How can a small protein grip a surface crowded with negative charge? Our site, on a ribosomal-protein-alanine N-acetyltransferase from Demequina, offered a helix mixing carboxylates with hydrophobic side chains, flanked by largely acidic loops. A partner had to accommodate both, and pay for stripping water from any charge it buried.

The target sequence: MTLETARLLLRPFTTDDAADVHVYASDPAVCRFTDWGPNSTEDTDAWIEVAADAGSPAHWAITLKEDTVGSAGRIPAGTVVGGVGVYGEDRGPLDATPDIRELGWVVRRDLWGRGIATEAVHAVIEALREDDALEQVHARCRPEHKASAKVMAHLGLALDRRVENDIERDGRWMHSDLYVLTLTR

The starting 64-residue minibinder: MRFDPWRLALHFAAFLKRRGAFRRVALRGPYIYVDGDIRVNIRQIPEAPPEIRRAFEEFLREYR

Computed backbone of the complex, before any changes:
């Protein structure tokens, strides 16, 4: 299963994607506000092993349809430049709330500020609208992560509430802001 | 070796997938989802079902 946008092809991850994934997954700037990383090569290999599942919508690889100029130079067509995770499948993590999916995303640093995350996540949301059982899409970010909040706004998600002590990193508990989009048909 | 919760969950999820005992293994930060119905926080393994606890013991013994 694939999703196509103006600039992107979204597809399942494969084990051949490890090197491309490692570019962003090992970057401390990319991982500043995440609940994972930065990855060692062993971490990236382990993640690919979990994520590579043909036909599963749990993890979408964001790939470029054409050669693209980023802030650190040219990136070839076909490069995996990030991902979109979809959580809360039928038997998923949101406390058996089958009408809700939560999304997470990441884009490599040299493509920030170009609308890539918004474009990719929008395509995933539009695909989710095809499931009549889904009522809402959720996403969360650290309150201080302004770039993520802008992506939420562009996607039409509205701030719903603060989740206190949501994420533990380096022995510290951090808050998240939870954003919600009610799906219309 | 120091294991942050997210890294430990990641490598345990990969271990579970390799063993093939579960049809689905998914990962979100420190949380592992097994067969879609079981959510296991890596910090709460003692409270997990017996097969998950046994798998974790095997995981900790493995030197790969």
């Amino acid at each position: 299963m694939t999703l196509e946008t103006a600039r992107l092809l979204l597809r399942p991850f494969t084990t051949d994607d490890a090197a491309d994934v490692h570019v962003y997954a090992s970057d401390p700037a990319v991982c500043r506000f995440t609940d994972w990383g930065p990855n060692s090569t062993e971490d990236t290999d382990a993640w690919i092993e979990v994520a590579a599942d043909a036909g599963s919508p749990a993890h979408w690889a964001i790939t470029l349809k054409e050669d693209t100029v980023g802030s650190a130079g040219r990136i070839p067509a076909g490069t995996v430049v990030g991902g979109v995770g979809v959580y809360g499948e039928d038997r998923g993590p949101l406390d058996a709330t089958p009408d809700i999916r939560e999304l997470g995303w990441v884009v490599r640093r040299d493509l920030w500020g170009r609308g890539i995350a918004t474009e990719a996540v929008h395509a995933v949301i539009e695909a989710l609208r095809e499931d009549d059982a889904l009522e809402q899409v959720h996403a969360r970010c650290r309150p201080e992560h302004k770039a993520s909040a802008k992506v939420m706004a562009h996607l039409g998600l509205a701030l719903d509430r603060r989740v206190e002590n949501d994420i533990e990193r380096d022995g510290r508990w951090m808050h998240s802001d939870l954003y919600v989009l009610t799906l219309t048909r | 070796m120091r294991f942050d919760p997210w890294r430990l969950a990641l490598h345990f999820a990969a271990f579970l997938k390799r063993r093939g005992a579960f049809r689905r293994v998914a990962l979100r930060g420190p949380y592992i989802y097994v067969d879609g119905d079981i959510r296991v926080n890596i910090r709460q393994i003692p409270e997990a079902p017996p097969e998950i606890r046994r798998a974790f013991e095997e995981f900790l013994r493995e030197y790969r």

Every structure and outcome here was a computed prediction, and none was checked at the bench.

## Trial 1

For the Pro30→Asn variant, we expected stronger binding than for the starting design, and it became the running best. Proline had made no steady contact from this binder loop, and asparagine only grazed target Glu168. Freeing the backbone may have helped, but the contacts explained little.

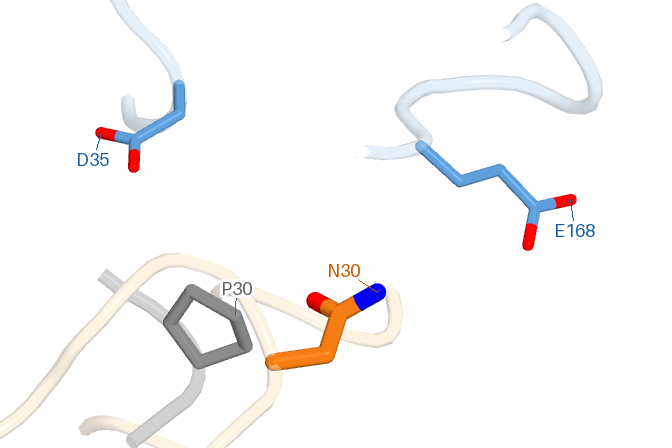
Pro30→Asn near target Asp35 and Glu168, with the old side chain gray, the new one orange and target residues blue. Dashes in these pictures mark polar contacts in a single prediction; the text follows the consensus of the predictions, so the two can differ.

## Trial 2

Arg24→Thr/Ala26→Gly/Asn30→Val rendered the binder far less potent in the prediction, and no reliable pose emerged. Of the original residues, only Asn30 had even brushed the target, at Glu168. Glycine might have loosened the binder's first strand, but the three effects could not be separated.

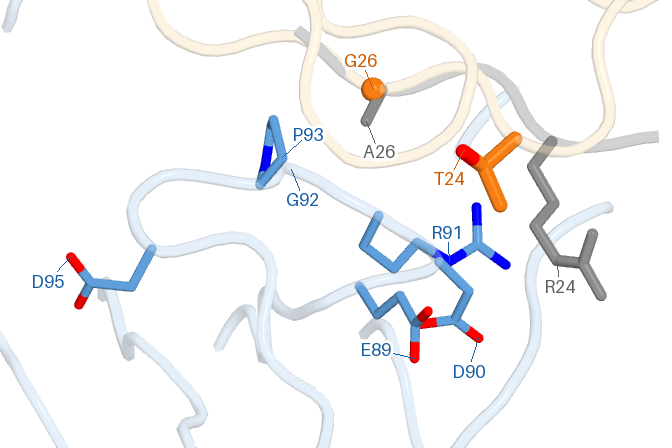
Arg24→Thr and Ala26→Gly, with target residues Glu89 to Pro93 and Asp95.

## Trial 3

When Arg28→Glu was applied, predicted binding went down. On the first strand, arginine had formed a salt bridge with target Asp90, though close to target Arg140. Glutamate paired with target Arg91 instead, but approached the like charge of Asp35, and binder Lys17 lost its hydrogen bond to target Val50. The exchange apparently cost more than it returned.

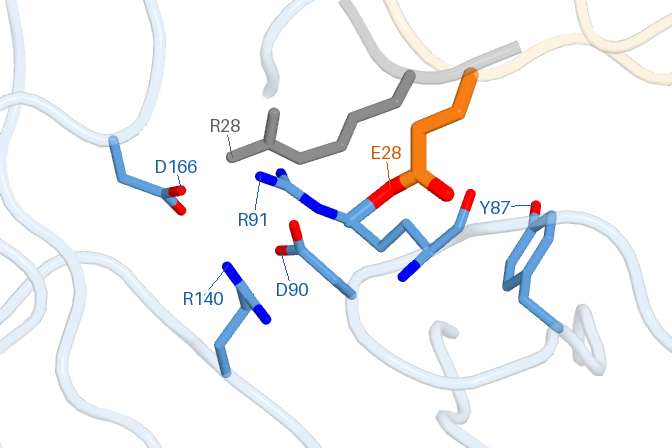
Arg28→Glu, with target Tyr87, Asp90, Arg91, Arg140 and Asp166.

## Trial 4

For the Arg7→His variant, we expected much weaker binding than the running best's. From the binder's first helix, Arg7 had hydrogen-bonded to the target's Pro38 backbone and lain against Asp43, forming a salt bridge. Histidine, shorter and mostly neutral, presumably could not do both, and the variant found no dependable pose.

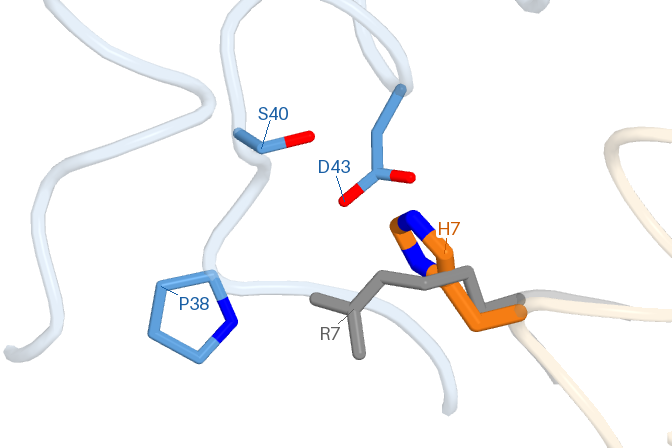
Arg7→His laid onto the earlier pose, with target Pro38, Ser40 and Asp43.

## Trial 5

Leu10→Met/Val25→Pro/Arg28→Ile made the binder far less potent in the model, leaving its placement uncertain. Leu10 had nestled against target Asp43, Ala46 and Trp47, Val25 had skimmed Val50, and Arg28 had paired with Asp90. Altered packing, proline in a strand and the missing charge were all plausible causes.

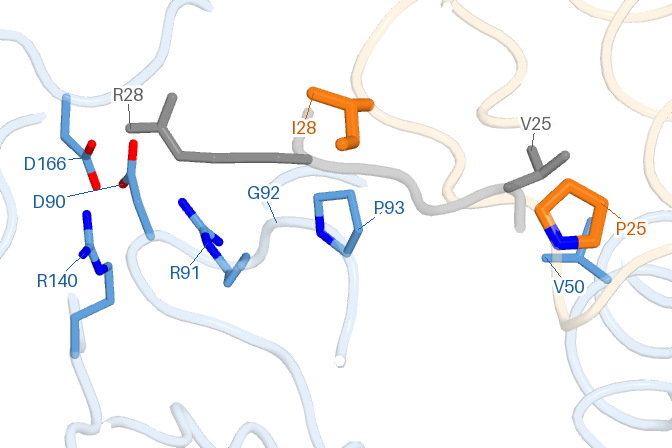
Arg28→Ile and Val25→Pro laid onto the earlier pose, with target residues including Val50, Asp90 and Arg91.

## Trial 6

With Met1→Gly/Phe3→Lys/Asp37→Arg, computed binding went up, and this became the running best. Binder positions 1 and 3 made no steady contact before or after, while the new arginine, on the third strand, just reached target Asp95. Extra positive charge may have suited the acidic site, though no single replacement could be credited.

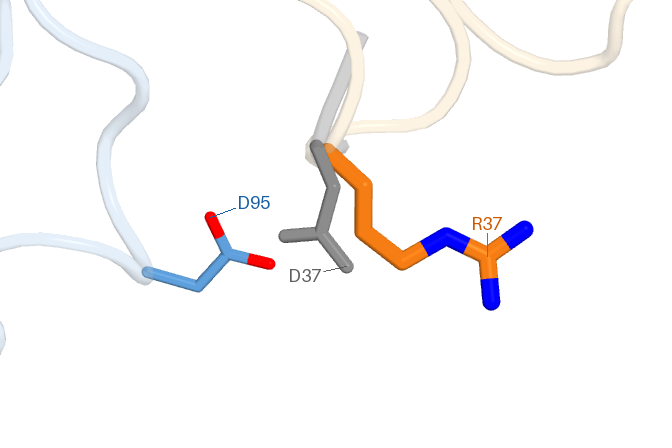
Asp37→Arg near target Asp95, with the old binder laid onto the new pose.

## Trial 7

For Leu10→Val/Tyr33→His/Arg39→Met, we expected weaker binding than the running best's. Valine kept target Ala46 and Trp47 but lost Asp43. Second-strand Tyr33 had covered target Arg91, Gly92 and Pro93 and hydrogen-bonded to the Arg91 backbone; histidine retained only Pro93, which Met39 also met. The binder's Lys17 hydrogen bond to target Val50 disappeared too, so several losses may have added up.

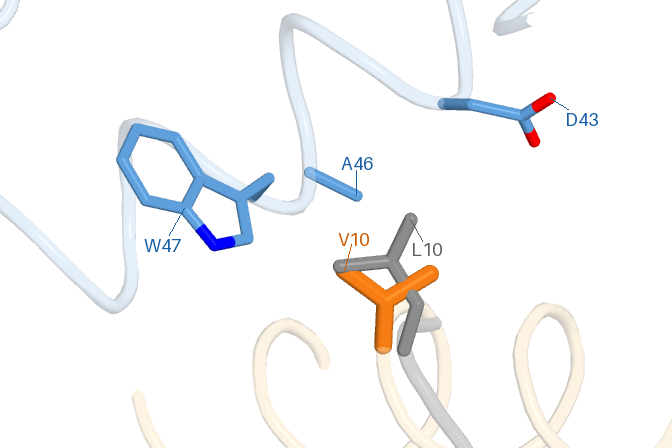
Leu10→Val, with target Asp43, Ala46 and Trp47.

## Trial 8

Leu10→Val/Lys17→Arg/Arg18→Gln left the binder less potent, by prediction. Valine again fell short of target Asp43. Further along the binder helix, Arg17 lacked lysine's hydrogen bonds to the target's Glu49 and Val50 backbone, and neutral Gln18 touched Glu49 without the former salt bridge. Binder Tyr33 also lost packing. The helix's weakened polar grip probably contributed.

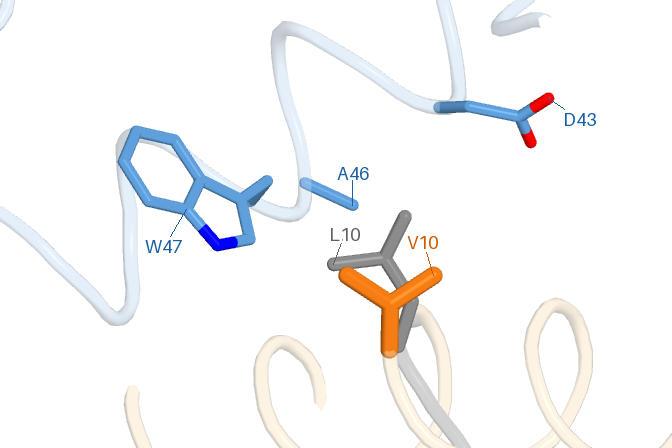
Leu10→Val beside target Asp43, Ala46 and Trp47.

## Trial 9

Once Ala26→Glu/Leu27→Val was applied, modelled binding rose, giving a new running best. Both first-strand residues touched the target only lightly: Glu26 extended from Val50 toward Gly92, Pro93 and Leu94, while Val27 withdrew from Trp47 and Tyr87. Binder Arg24 gained a salt bridge with target Asp95, and binder Arg28 lost one with target Glu102. The benefit may therefore have been indirect.

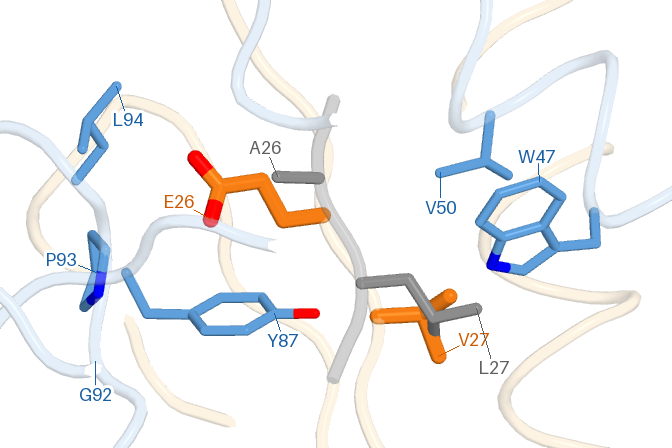
Ala26→Glu/Leu27→Val, with target Trp47, Val50, Tyr87 and Gly92 to Leu94.

## Trial 10

For the Arg7→Met variant, we expected binding to be weaker than the running best's. Methionine hardly reached target Asp43, and both the salt bridge and the hydrogen bond to target Pro38 vanished, despite small packing gains elsewhere. Together with histidine, this suggested that arginine's charged tip mattered as well as its length.

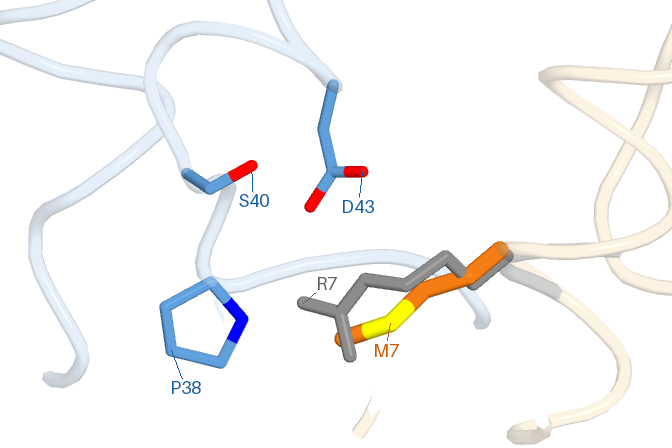
Arg7→Met, with target Pro38, Ser40 and Asp43.

## Trial 11

Arg28→Lys rendered the binder neither more nor less potent in the prediction, so arginine stayed. It had by now been resting on target Tyr87 and Arg91 and hydrogen-bonding to the Arg91 and Gly92 backbone. In a shifted pose, lysine kept Tyr87 and formed salt bridges with target Asp35 and Glu102. These seemingly offset contacts lost by binder Arg24 and Tyr33.

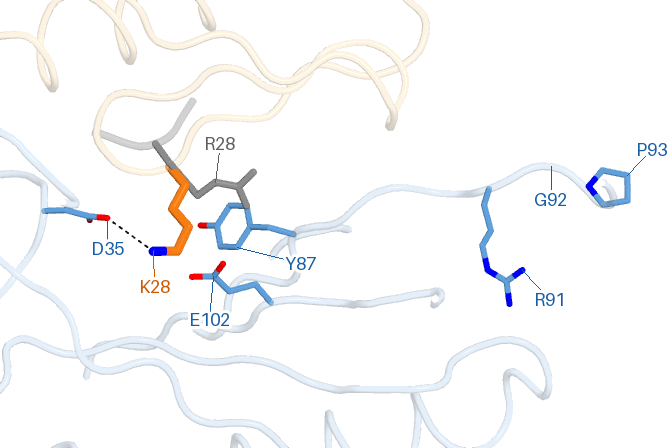
Arg28→Lys, with target residues including Asp35, Tyr87, Arg91 and Glu102.

## Trial 12

With Leu10→Ile/Arg39→Tyr/Arg43→Lys, predicted binding stayed flat, and the running best was retained. Binder Lys43 preserved the salt bridge to target Glu168; Tyr39 gave up the one to Asp90, while binder Arg28 gained one with target Glu102. Isoleucine, like valine, held target Ala46 and Trp47 without Asp43, so losing that contact was not necessarily costly.

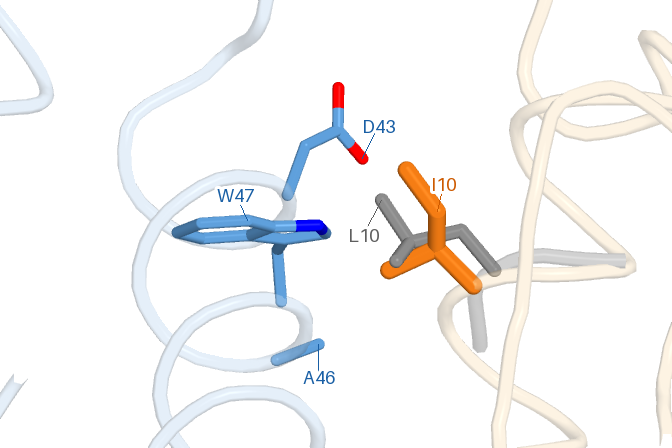
Leu10→Ile, with target Asp43, Ala46 and Trp47.

## Trial 13

For the Glu26→Met variant, we expected binding on par with the running best's, and it was not adopted. Methionine traded glutamate's glancing contacts for packing against target Tyr87, and binder Arg28 paired with target Glu102. Position 26 apparently did not need a negative charge.

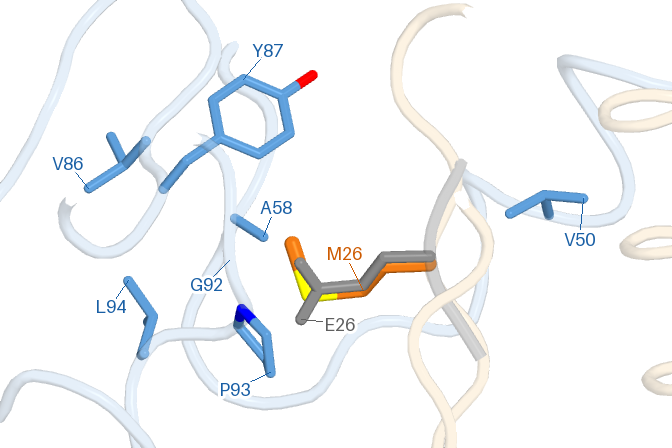
Glu26→Met, with target residues including Val50, Tyr87 and Pro93.

## Trial 14

Leu10→Val/Ala13→Val/Glu26→Met made the binder far less potent in the model. Val10 lost target Asp43, Val13 pressed on Val50, which alanine had only brushed, and Met26 found no steady partner. The pose shifted, costing binder Trp6 its packing on target Gly37 and Asp43, and binder Lys17 its hydrogen bond. Since Met26 alone had been tolerated, suspicion fell on the two valines, which favor helices poorly.

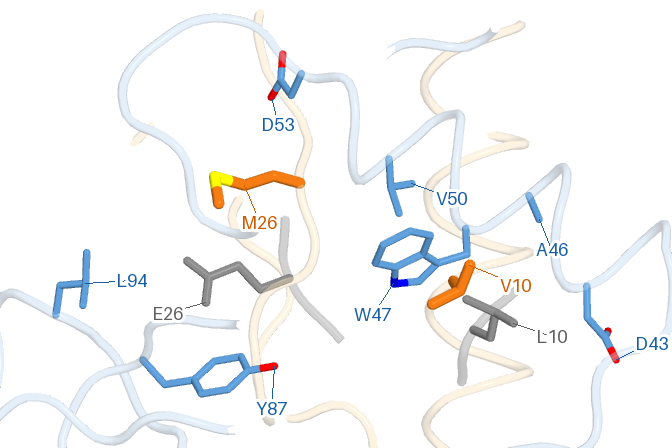
Leu10→Val and Glu26→Met, with target residues including Asp43, Trp47, Val50 and Tyr87.

## Trial 15

When Leu10→Lys was applied, computed binding fell sharply, with no credible pose. Leucine had fitted against target Asp43, Ala46 and Trp47. Even with an aspartate nearby, this largely hydrophobic patch probably could not repay the cost of burying a charge.

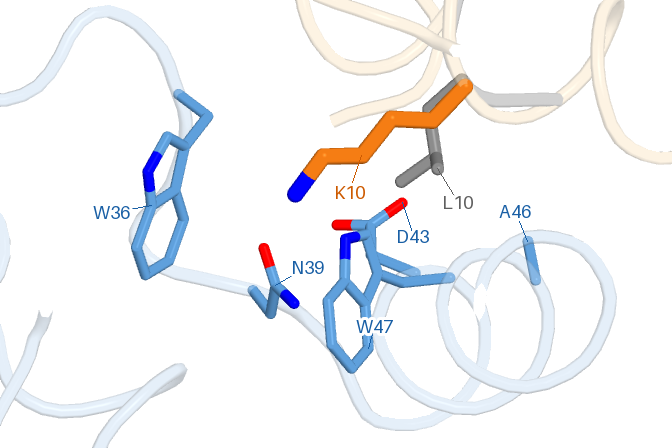
Leu10→Lys laid onto the earlier pose, with target Trp36, Asn39, Asp43, Ala46 and Trp47.

## Trial 16

For Ala14→Gly/Asn30→Ala/Arg39→Lys, we expected weaker binding than the running best's. Lys39 kept the salt bridge to target Asp90, and Ala30 lost only a faint touch on Glu168. Glycine removed the methyl group that had sat against target Ala46 and Glu49 and may have loosened the binder helix, making it the likeliest, though unproven, cause.

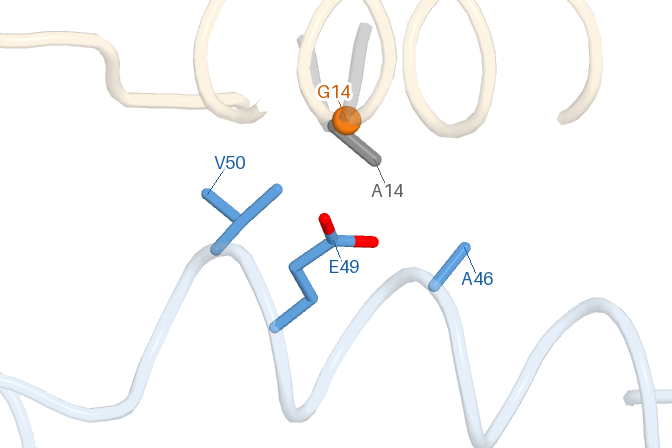
Ala14→Gly, with target Ala46, Glu49 and Val50.

## Trial 17

His11→Asn/Arg28→Glu/Tyr33→Gln rendered the binder far less potent, by prediction, and it docked differently. His11 had lain against target Glu42 and Ala46 and hydrogen-bonded to Asp43; neither Asn11 nor Gln33 made steady contact. Glu28 kept only target Tyr87. Helix and strands both lost footholds, which probably compounded the damage.

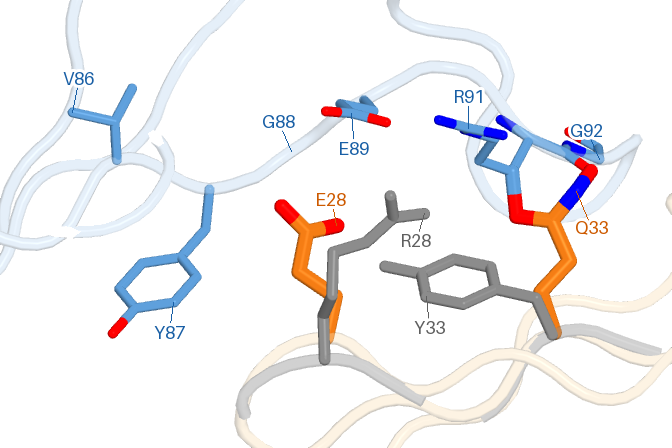
Arg28→Glu and Tyr33→Gln, with target Val86 to Glu89, Arg91 and Gly92, and the old binder laid onto the new pose.

## The design and its site

The overall best came from trial 9 and carried Met1→Gly/Phe3→Lys/Ala26→Glu/Leu27→Val/Pro30→Asn/Asp37→Arg. Its interface was modelled with confidence, and its predicted binding was far stronger than the starting design's.

Its sequence: GRKDPWRLALHFAAFLKRRGAFRRVEVRGNYIYVDGRIRVNIRQIPEAPPEIRRAFEEFLREYR

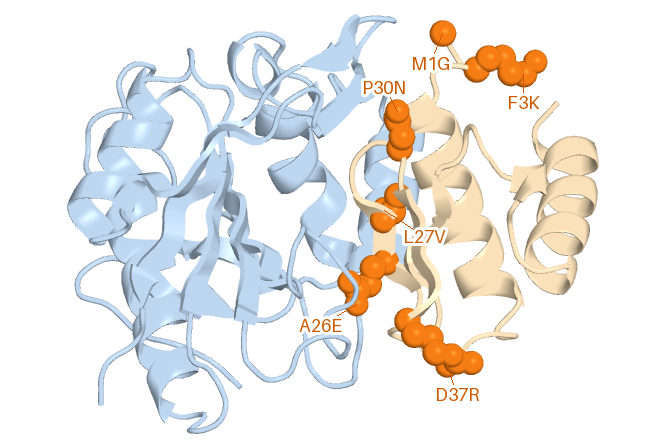
The final complex, with the target pale blue, the binder pale orange and side chains that differ from the start as orange spheres.

The predictions favored a binder helix with a hydrophobic center and polar edges. Leu10, or possibly isoleucine, covered target Ala46 and Trp47, supported by Trp6 on target Trp36 and a small Ala14. Arg7 and His11 held target Asp43, while Lys17 and Arg18 paired with target Asp53 and Glu49.

Beyond the helix, they favored aromatic Tyr33 against the target's Arg91–Pro93 loop, arginine or lysine at binder position 28, and basic residues at 24, 39 and 43 facing target Asp95, Asp90 and Glu168, though the charge at 39 appeared negotiable. The clearest things to avoid were lysine at binder position 10, histidine or methionine at 7, and glutamate at 28. Valine or glycine in the contact helix also looked unfavorable, but was only tried alongside other replacements.